Student: The target is a helix-turn-helix domain-containing protein: MRILLLGRMPSQKVSGLRGSLQAAADRLWTVEDVSAFLGVPVGTLYQWRHRRIGPPAAKVGRHLRYDPVAVRTWLTEQAA

The starting binder is an antibody Fv: VH: EVQLVESGGGLVQPGGSLRLSCATSGFTSRNYGMSWVRQPPGKALEWLGFIFTRRPSVTTEYSASVKGRFSISRDNSQSILYLQMNTLRAEDSATYYCARVDLNYNRLDYWGQGTSVTVSS VL: DIVMTQSPSSLAVSAGEKVTMSCKSSQSFDDSEEVDYLWAWYQQKPGQSPKLLIYWASNRESGVPDRFTGSGSGTDFTLTINGVQAEDLAVYYCKQDYPVTTFGGGTKLELK

Folding the sequences together gives this model.
Amino acid sequence: MRILLLGRMPSQKVSGLRGSLQAAADRLWTVEDVSAFLGVPVGTLYQWRHRRIGPPAAKVGRHLRYDPVAVRTWLTEQAA
Amino acid sequence: EVQLVESGGGLVQPGGSLRLSCATSGFTSRNYGMSWVRQPPGKALEWLGFIFTRRPSVTTEYSASVKGRFSISRDNSQSILYLQMNTLRAEDSATYYCARVDLNYNRLDYWGQGTSVTVSS
Amino acid sequence: DIVMTQSPSSLAVSAGEKVTMSCKSSQSFDDSEEVDYLWAWYQQKPGQSPKLLIYWASNRESGVPDRFTGSGSGTDFTLTINGVQAEDLAVYYCKQDYPVTTFGGGTKLELK
């Protein structure tokens, strides 16, 4: 998309980017998202949940879901 | 090298109490859980419980067979795991093992040699 | 209470034969993907402490020969030894961690 004369980014493009960032910030993470974020295998997340020692998770149907804010808070608490 | 050494076993009368110890070395306690597993002579392994301590949290879990009678505690500064056994019964007679728990895979990856407990009049 | 049924309770085979033993749980779990990560197999040779063979249903622990394979899902898991050797004389225990950690009753392997 070419930059128009009123600026480097069109208003629609800026609004779309802002909405996409808010949607990403608001969505819950899957076990795969948390695995990628923490750098641990998915199996490790299941083992931690079972032992109640990993980041907080909720069961939505049959799936684990994580609040990204809660995961980041948990990670800060794990710091030596 | 990782080492686990159980001690404190012996002969005890029914209704009595006994405390087992497991001296640990060769690893940093904060990243590992610990478990107790027993085996009566000639019988199957029986998991008893689990402890994981990472300040300020302590997580414990017990089998139904010992819940309320046994308690697991751990002193990470002294690298010692304990099993307090109260209200002992004949069916508690077994070899008692401590084992290290790799929490990333829930693996009992190192085991002690065991200590024998006999509950008999 | 969970019941772990391990079968057979014992068997005798000749060296080089294929051995299969099974472990079944009475407890179902809503999320079968999570349950598969809760299974392991342990070997206990005579006079020794148990040793981990398989974790997460099918992963071999470091140093375990590739003749040992774990498989299964849900409530039904198997351990297979492809080409049994004399050193495999042991009792084999499955373990499941749901909802509470439970060992199976064991399968004793003997050589003819």

How does it sit?

Tutor: All structures and binding changes here are computed, not measured. Binder residues carry HC or LC for heavy or light chain, numbered sequentially along each; the rest are the target's.

The binder surrounds a target helix and the loop after it. HC Phe52 and HC Leu103 rest against Ile53, HC Glu61 forms a salt bridge with Arg51, and LC Tyr37, LC Leu38 and LC Trp56 line the stretch from Pro41 to His50. Each round mutates the best design so far, the template.

Student: Does mutating HC arginine 54 to asparagine and LC leucine 38 to phenylalanine impair binding?

Tutor: No, predicted binding improves, and both enter the template. HC Asn54 trades arginine's hydrogen bond to Gln78 for packing against Ile53. LC Phe38 keeps the His50 contact, and its broader ring also reaches Gln47. Either could explain the gain.

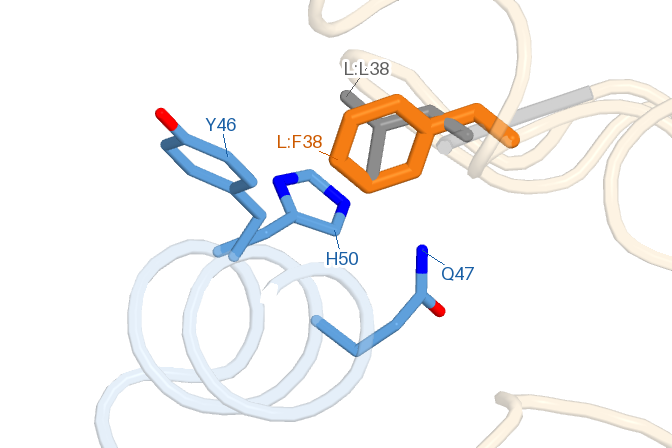
LC leucine 38 (gray) to phenylalanine (orange), with target Tyr46, Gln47 and His50 in blue. Throughout, dashed lines are the polar contacts of just the one model drawn; only those that persist from model to model count as bonds in the text.

Student: Would it bind better or worse after LC phenylalanine 38 to tyrosine?

Tutor: Neither; the prediction is similar, so the template stays. The ring still meets His50 but leaves Gln47, while hydrogen bonds elsewhere come and go. The added hydroxyl seems to offer no net benefit.

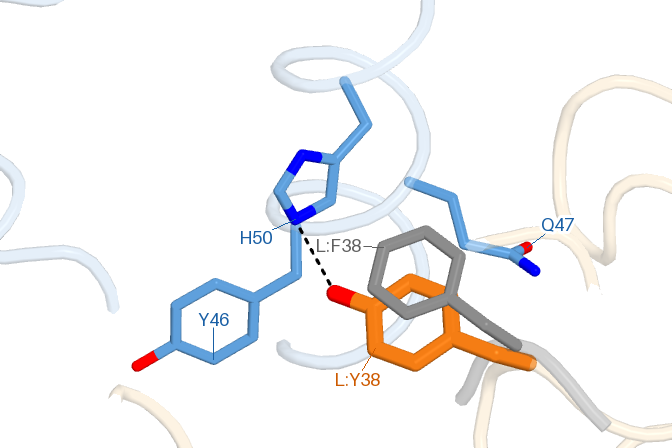
LC phenylalanine 38 to tyrosine, beside target Tyr46, Gln47 and His50.

Student: How do HC asparagine 104 to threonine and LC proline 99 to arginine alter the interaction?

Tutor: The modelled interaction is enhanced, and both are kept. HC Thr104 retains the backbone hydrogen bond to Thr44, drops the bond to Trp48 and meets Pro41, whose nonpolar ring may suit its methyl group. LC Arg99 loses proline's backbone bond to His50. Elsewhere, HC Asn54 gains hydrogen bonds to Trp74 and the Gly54 backbone. Neither mutation can be credited alone.

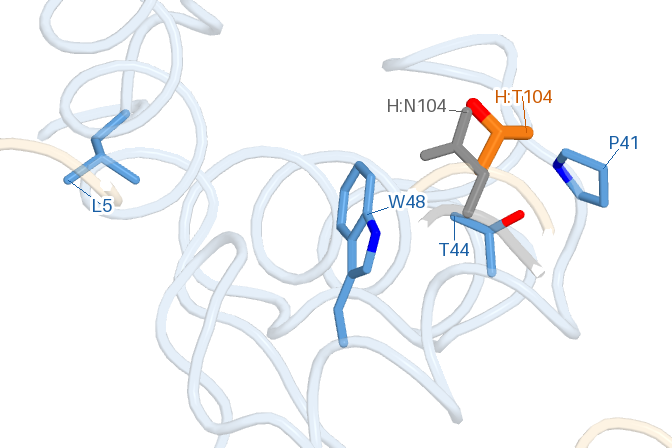
HC asparagine 104 to threonine, near target Pro41, Thr44 and Trp48.

Student: Your verdict on HC asparagine 106 to serine with LC threonine 101 to isoleucine: help, hindrance or neither?

Tutor: A predicted hindrance. HC Ser106 still bonds to Arg51, but isoleucine lacks the hydroxyl that lets LC Thr101 do so, and the HC Glu61 salt bridge disappears too. Arg51 probably needs its polar partners.

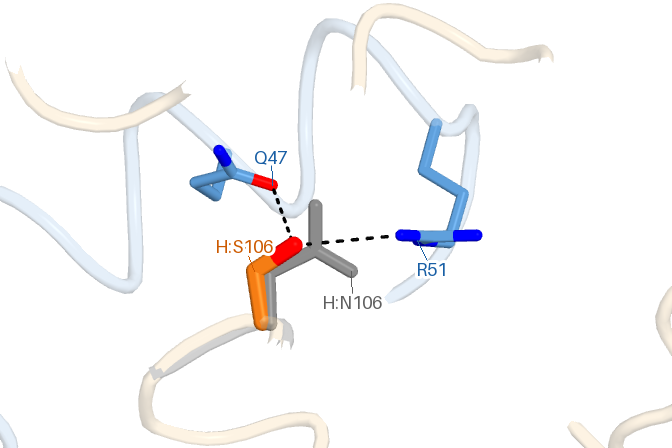
HC asparagine 106 to serine, with target Gln47 and Arg51.

Student: What would you anticipate from HC asparagine 54 to aspartate with HC tyrosine 105 to phenylalanine?

Tutor: A decline in predicted binding. HC Asp54 loses Ile53, Gly54 and Trp74, merely grazing Gln78, and HC Phe105 loosens from Pro41. Aspartate lacks asparagine's hydrogen-donating amide, which may be part of the cause.

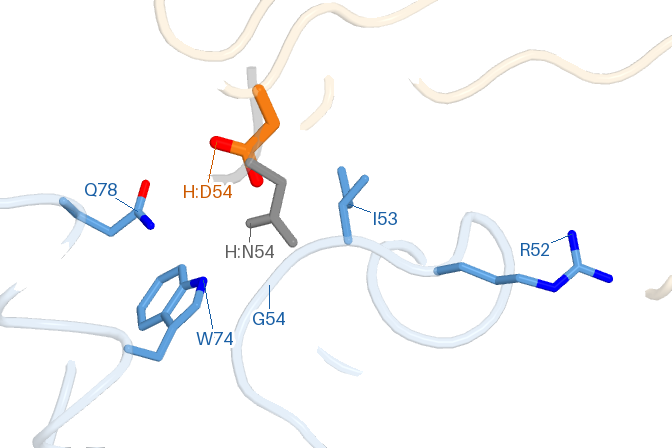
HC asparagine 54 to aspartate, among target Ile53, Gly54, Trp74 and Gln78.

Student: Does HC threonine 104 to phenylalanine impair binding?

Tutor: Yes, computed binding is impaired. The ring spreads beyond Pro41 onto Val40, Thr44 and Trp48, but HC Asn54 and HC Arg55 lose their hydrogen bonds to Gly54, Trp74 and Gln78. Bulk here apparently disturbs another loop's grip.

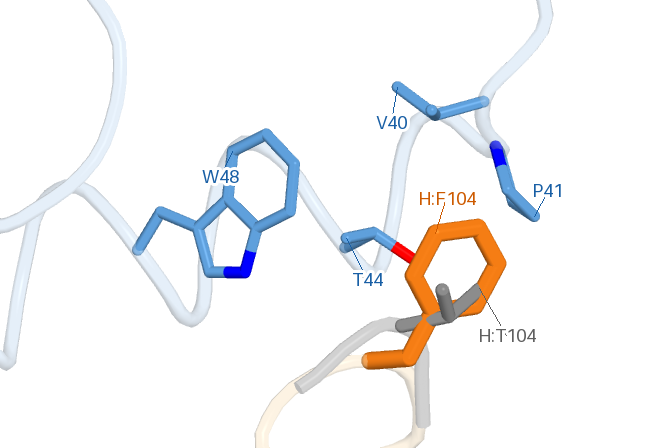
HC threonine 104 to phenylalanine, with target Val40, Pro41, Thr44 and Trp48.

Student: Better or worse after LC phenylalanine 38 to aspartate and LC tryptophan 56 to leucine?

Tutor: Far worse, by prediction, with no reliable bound arrangement. In the template, LC Phe38 covers Tyr46, Gln47 and His50, and LC Trp56 covers Pro41, Gly43 and Gln47. Removing both rings plausibly strips that helix of much of its packing.

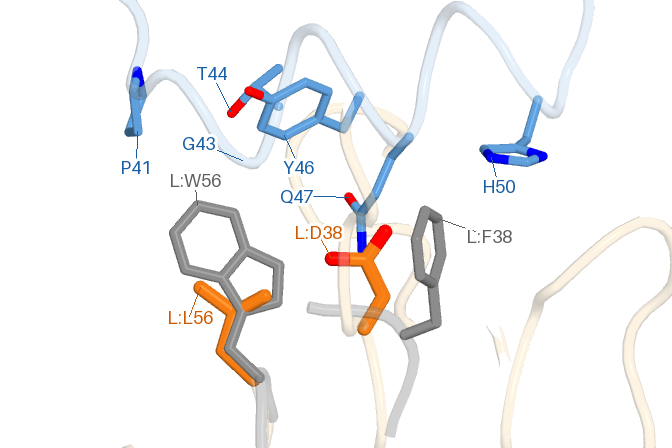
LC phenylalanine 38 to aspartate and LC tryptophan 56 to leucine, laid onto the template's pose near target Pro41, Gly43, Tyr46 and His50.

Student: How does LC tryptophan 56 to asparagine alter the interaction?

Tutor: The predicted interaction is diminished. LC Asn56 holds no lasting contact, the binder shifts, and LC Tyr37 loses Tyr46 and Gln47. A small amide seemingly cannot replace a broad ring over Pro41 and Gly43.

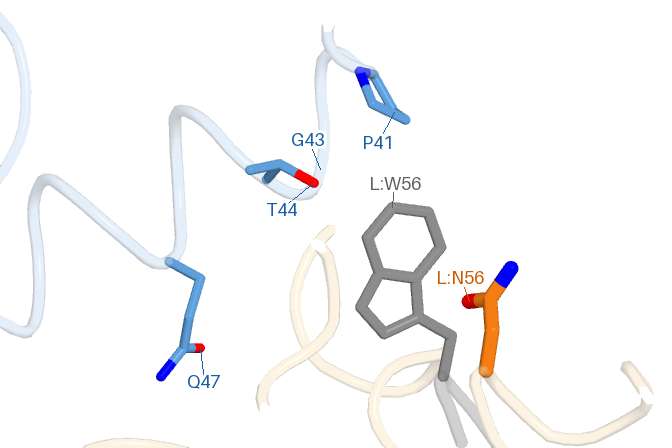
LC tryptophan 56 to asparagine, with target Pro41, Gly43 and Gln47.

Student: Are HC proline 56 to phenylalanine and HC leucine 103 to glycine a help, a hindrance or neither?

Tutor: A large predicted hindrance. Glycine removes the side chain lying against Ile53, while phenylalanine replaces a rigid proline that skims Glu77. Both loops might loosen, but the placement is too uncertain to show new contacts.

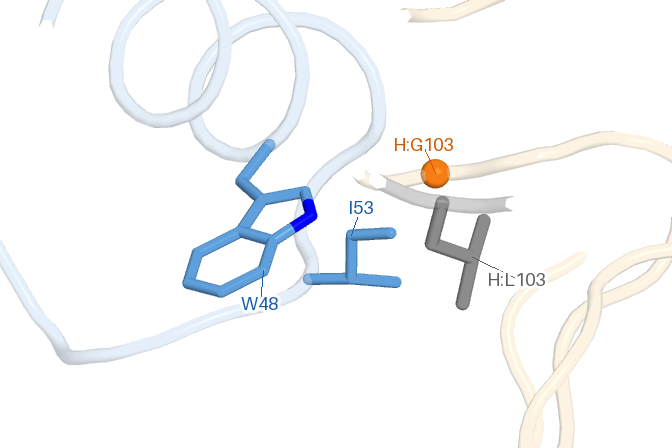
HC leucine 103 to glycine, with target Trp48 and Ile53.

Student: What do you expect from HC threonine 104 to histidine with LC aspartate 97 to tyrosine?

Tutor: A steep computed decline, without a trustworthy pose. Histidine adds bulk beside Pro41, and tyrosine removes the charge that pairs LC Asp97 with Arg51 in the template. Either could be responsible.

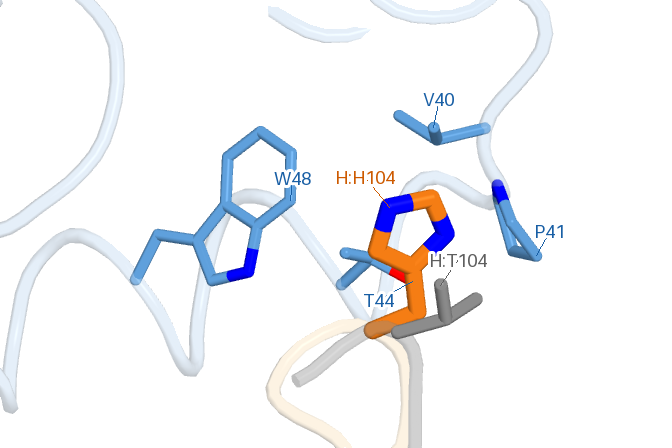
HC threonine 104 to histidine, laid onto the template's pose near target Pro41, Thr44 and Trp48.

Student: Does HC leucine 103 to phenylalanine impair binding?

Tutor: Yes, severely in the prediction, and no convincing complex emerges. Leucine nestles against Ile53 with a backbone hydrogen bond to Trp48. Phenylalanine is also hydrophobic, so size or shape is the likely problem.

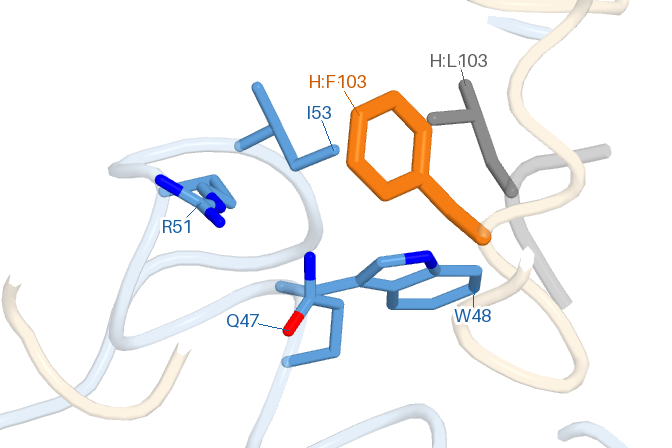
HC leucine 103 to phenylalanine, among target Gln47, Trp48, Arg51 and Ile53.

Student: Would it bind better or worse with HC asparagine 106 to arginine and LC tyrosine 37 to histidine?

Tutor: Much worse, the prediction says, and the pose is unresolved. HC Asn106 hydrogen-bonds to Arg51, which another arginine might repel. Histidine also offers less surface than LC Tyr37 lays over Gly43 and Tyr46. Their effects cannot be separated.

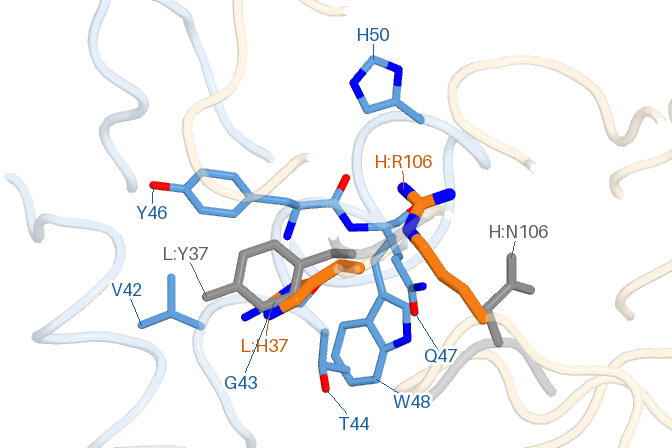
HC asparagine 106 to arginine and LC tyrosine 37 to histidine, laid onto the template's pose near target Gly43, Tyr46 and Gln47.

Student: How do HC leucine 103 to asparagine and HC tyrosine 105 to threonine alter the interaction?

Tutor: The modelled interaction is diminished. HC Asn103 only brushes Gln47, Trp48 and Ile53, HC Thr105 leaves Pro41, and HC Asn54 loses its hydrogen bonds. Less nonpolar surface probably suits these patches poorly.

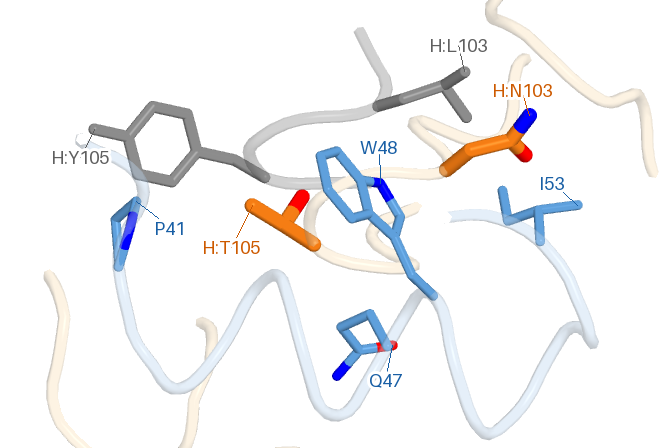
HC leucine 103 to asparagine and HC tyrosine 105 to threonine, with target Pro41, Trp48 and Ile53.

Student: Your verdict on HC leucine 103 to isoleucine?

Tutor: A predicted help, and it joins the template. HC Ile103 keeps the Ile53 contact and backbone bond to Trp48, and now also packs against Trp48, while HC Thr104 settles against Thr44. The side chain is no larger, so branching nearer the backbone apparently fits better.

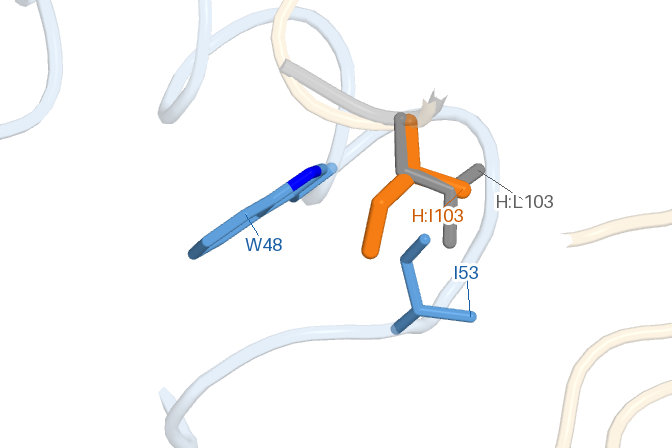
HC leucine 103 to isoleucine, with target Trp48 and Ile53.

Student: What would you anticipate from HC proline 56 to lysine with LC arginine 99 to proline?

Tutor: A predicted decline. HC Lys56 still meets Glu77, but HC Phe50 and HC Asn54 come away from Ile53. LC Pro99 loses the backbone bond to His50 that arginine makes in this template, although LC Asp97 gains one.

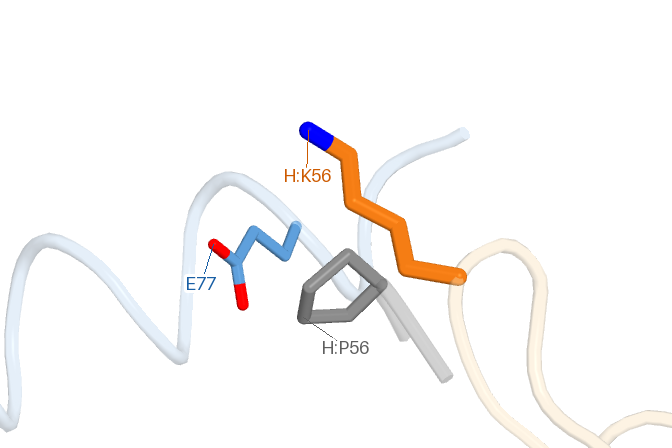
HC proline 56 to lysine, beside target Glu77.

Student: Do HC arginine 30 to serine and LC tyrosine 98 to lysine impair binding?

Tutor: Yes, modelled binding is impaired. The short HC Ser30 loses arginine's hydrogen bond to the Gln78 backbone. LC Lys98 stays against His50 and adds a hydrogen bond there, but LC Arg99 loses its own. The losses seem to outweigh the gain.

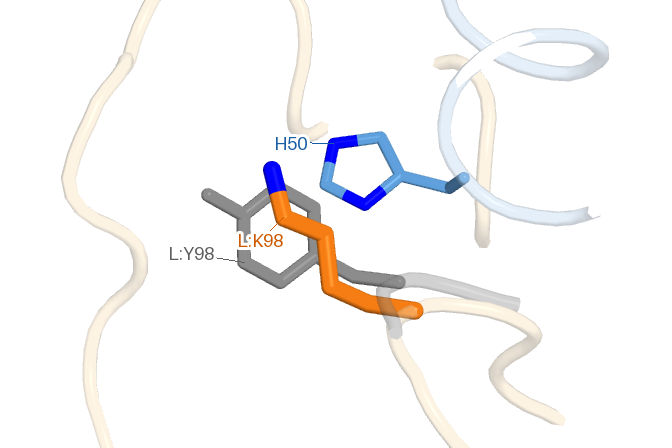
LC tyrosine 98 to lysine, beside target His50.

Student: Better or worse after HC proline 56 to lysine alone?

Tutor: Worse, by prediction. Despite its opposite charge, lysine scarcely reaches Glu77, where proline sits snugly, and HC Asn54 loses Ile53 and Gly54. Proline's rigidity may hold this loop in shape.

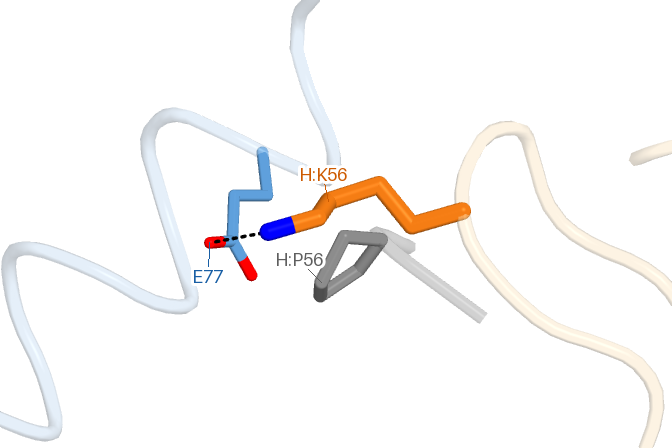
HC proline 56 to lysine, with target Glu77.

Student: How does HC proline 56 to lysine with LC threonine 101 to aspartate alter the interaction?

Tutor: The computed interaction is diminished. LC Asp101 turns the hydrogen bond with Arg51 into a salt bridge, but the positive LC Lys95 now lies near Arg51, and the same heavy-chain contacts with Ile53 and Gly54 vanish. The bridge apparently cannot compensate.

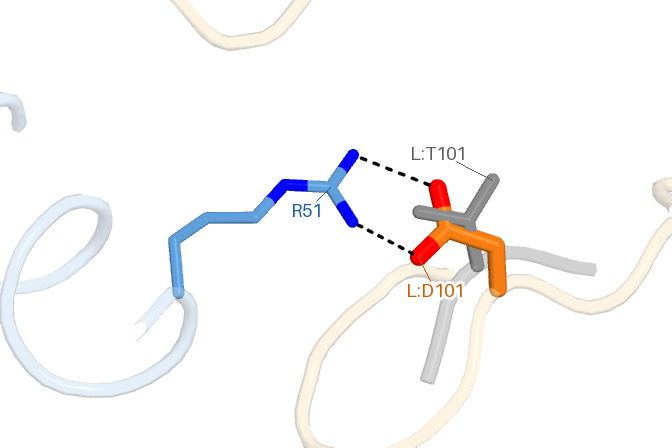
LC threonine 101 to aspartate, beside target Arg51.

Student: Which design is best overall?

Tutor: The one carrying HC Asn54, HC Ile103, HC Thr104, LC Phe38 and LC Arg99. It is predicted to bind far better than the start, with moderate confidence in its interface.

Its sequence is: VH: EVQLVESGGGLVQPGGSLRLSCATSGFTSRNYGMSWVRQPPGKALEWLGFIFTNRPSVTTEYSASVKGRFSISRDNSQSILYLQMNTLRAEDSATYYCARVDITYNRLDYWGQGTSVTVSS VL: DIVMTQSPSSLAVSAGEKVTMSCKSSQSFDDSEEVDYFWAWYQQKPGQSPKLLIYWASNRESGVPDRFTGSGSGTDFTLTINGVQAEDLAVYYCKQDYRVTTFGGGTKLELK

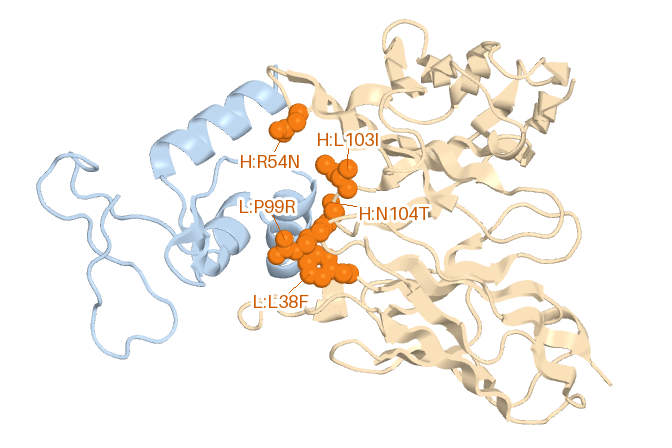
The final complex, with the target pale blue, the binder pale orange and the mutated side chains as orange spheres.

Student: So what does this target want?

Tutor: The predictions favor a medium, branched hydrophobic side chain at HC 103 against Trp48 and Ile53; isoleucine there is the only gain traced to a single mutation. Along the helix they favor aromatics: LC Trp56, phenylalanine or tyrosine at LC 38, and probably LC Tyr37. They also favor a compact HC Thr104 by Thr44, HC Pro56 by Glu77, HC Asn54 bonding to Gly54 and Trp74, and polar partners for Arg51 in HC Glu61, HC Asn106 and LC Thr101, though several of these preferences rest on paired mutations.

They disfavor rings at HC 103 or HC 104, a small side chain at LC 56, lysine at HC 56, and new contacts that cost the hold around Ile53.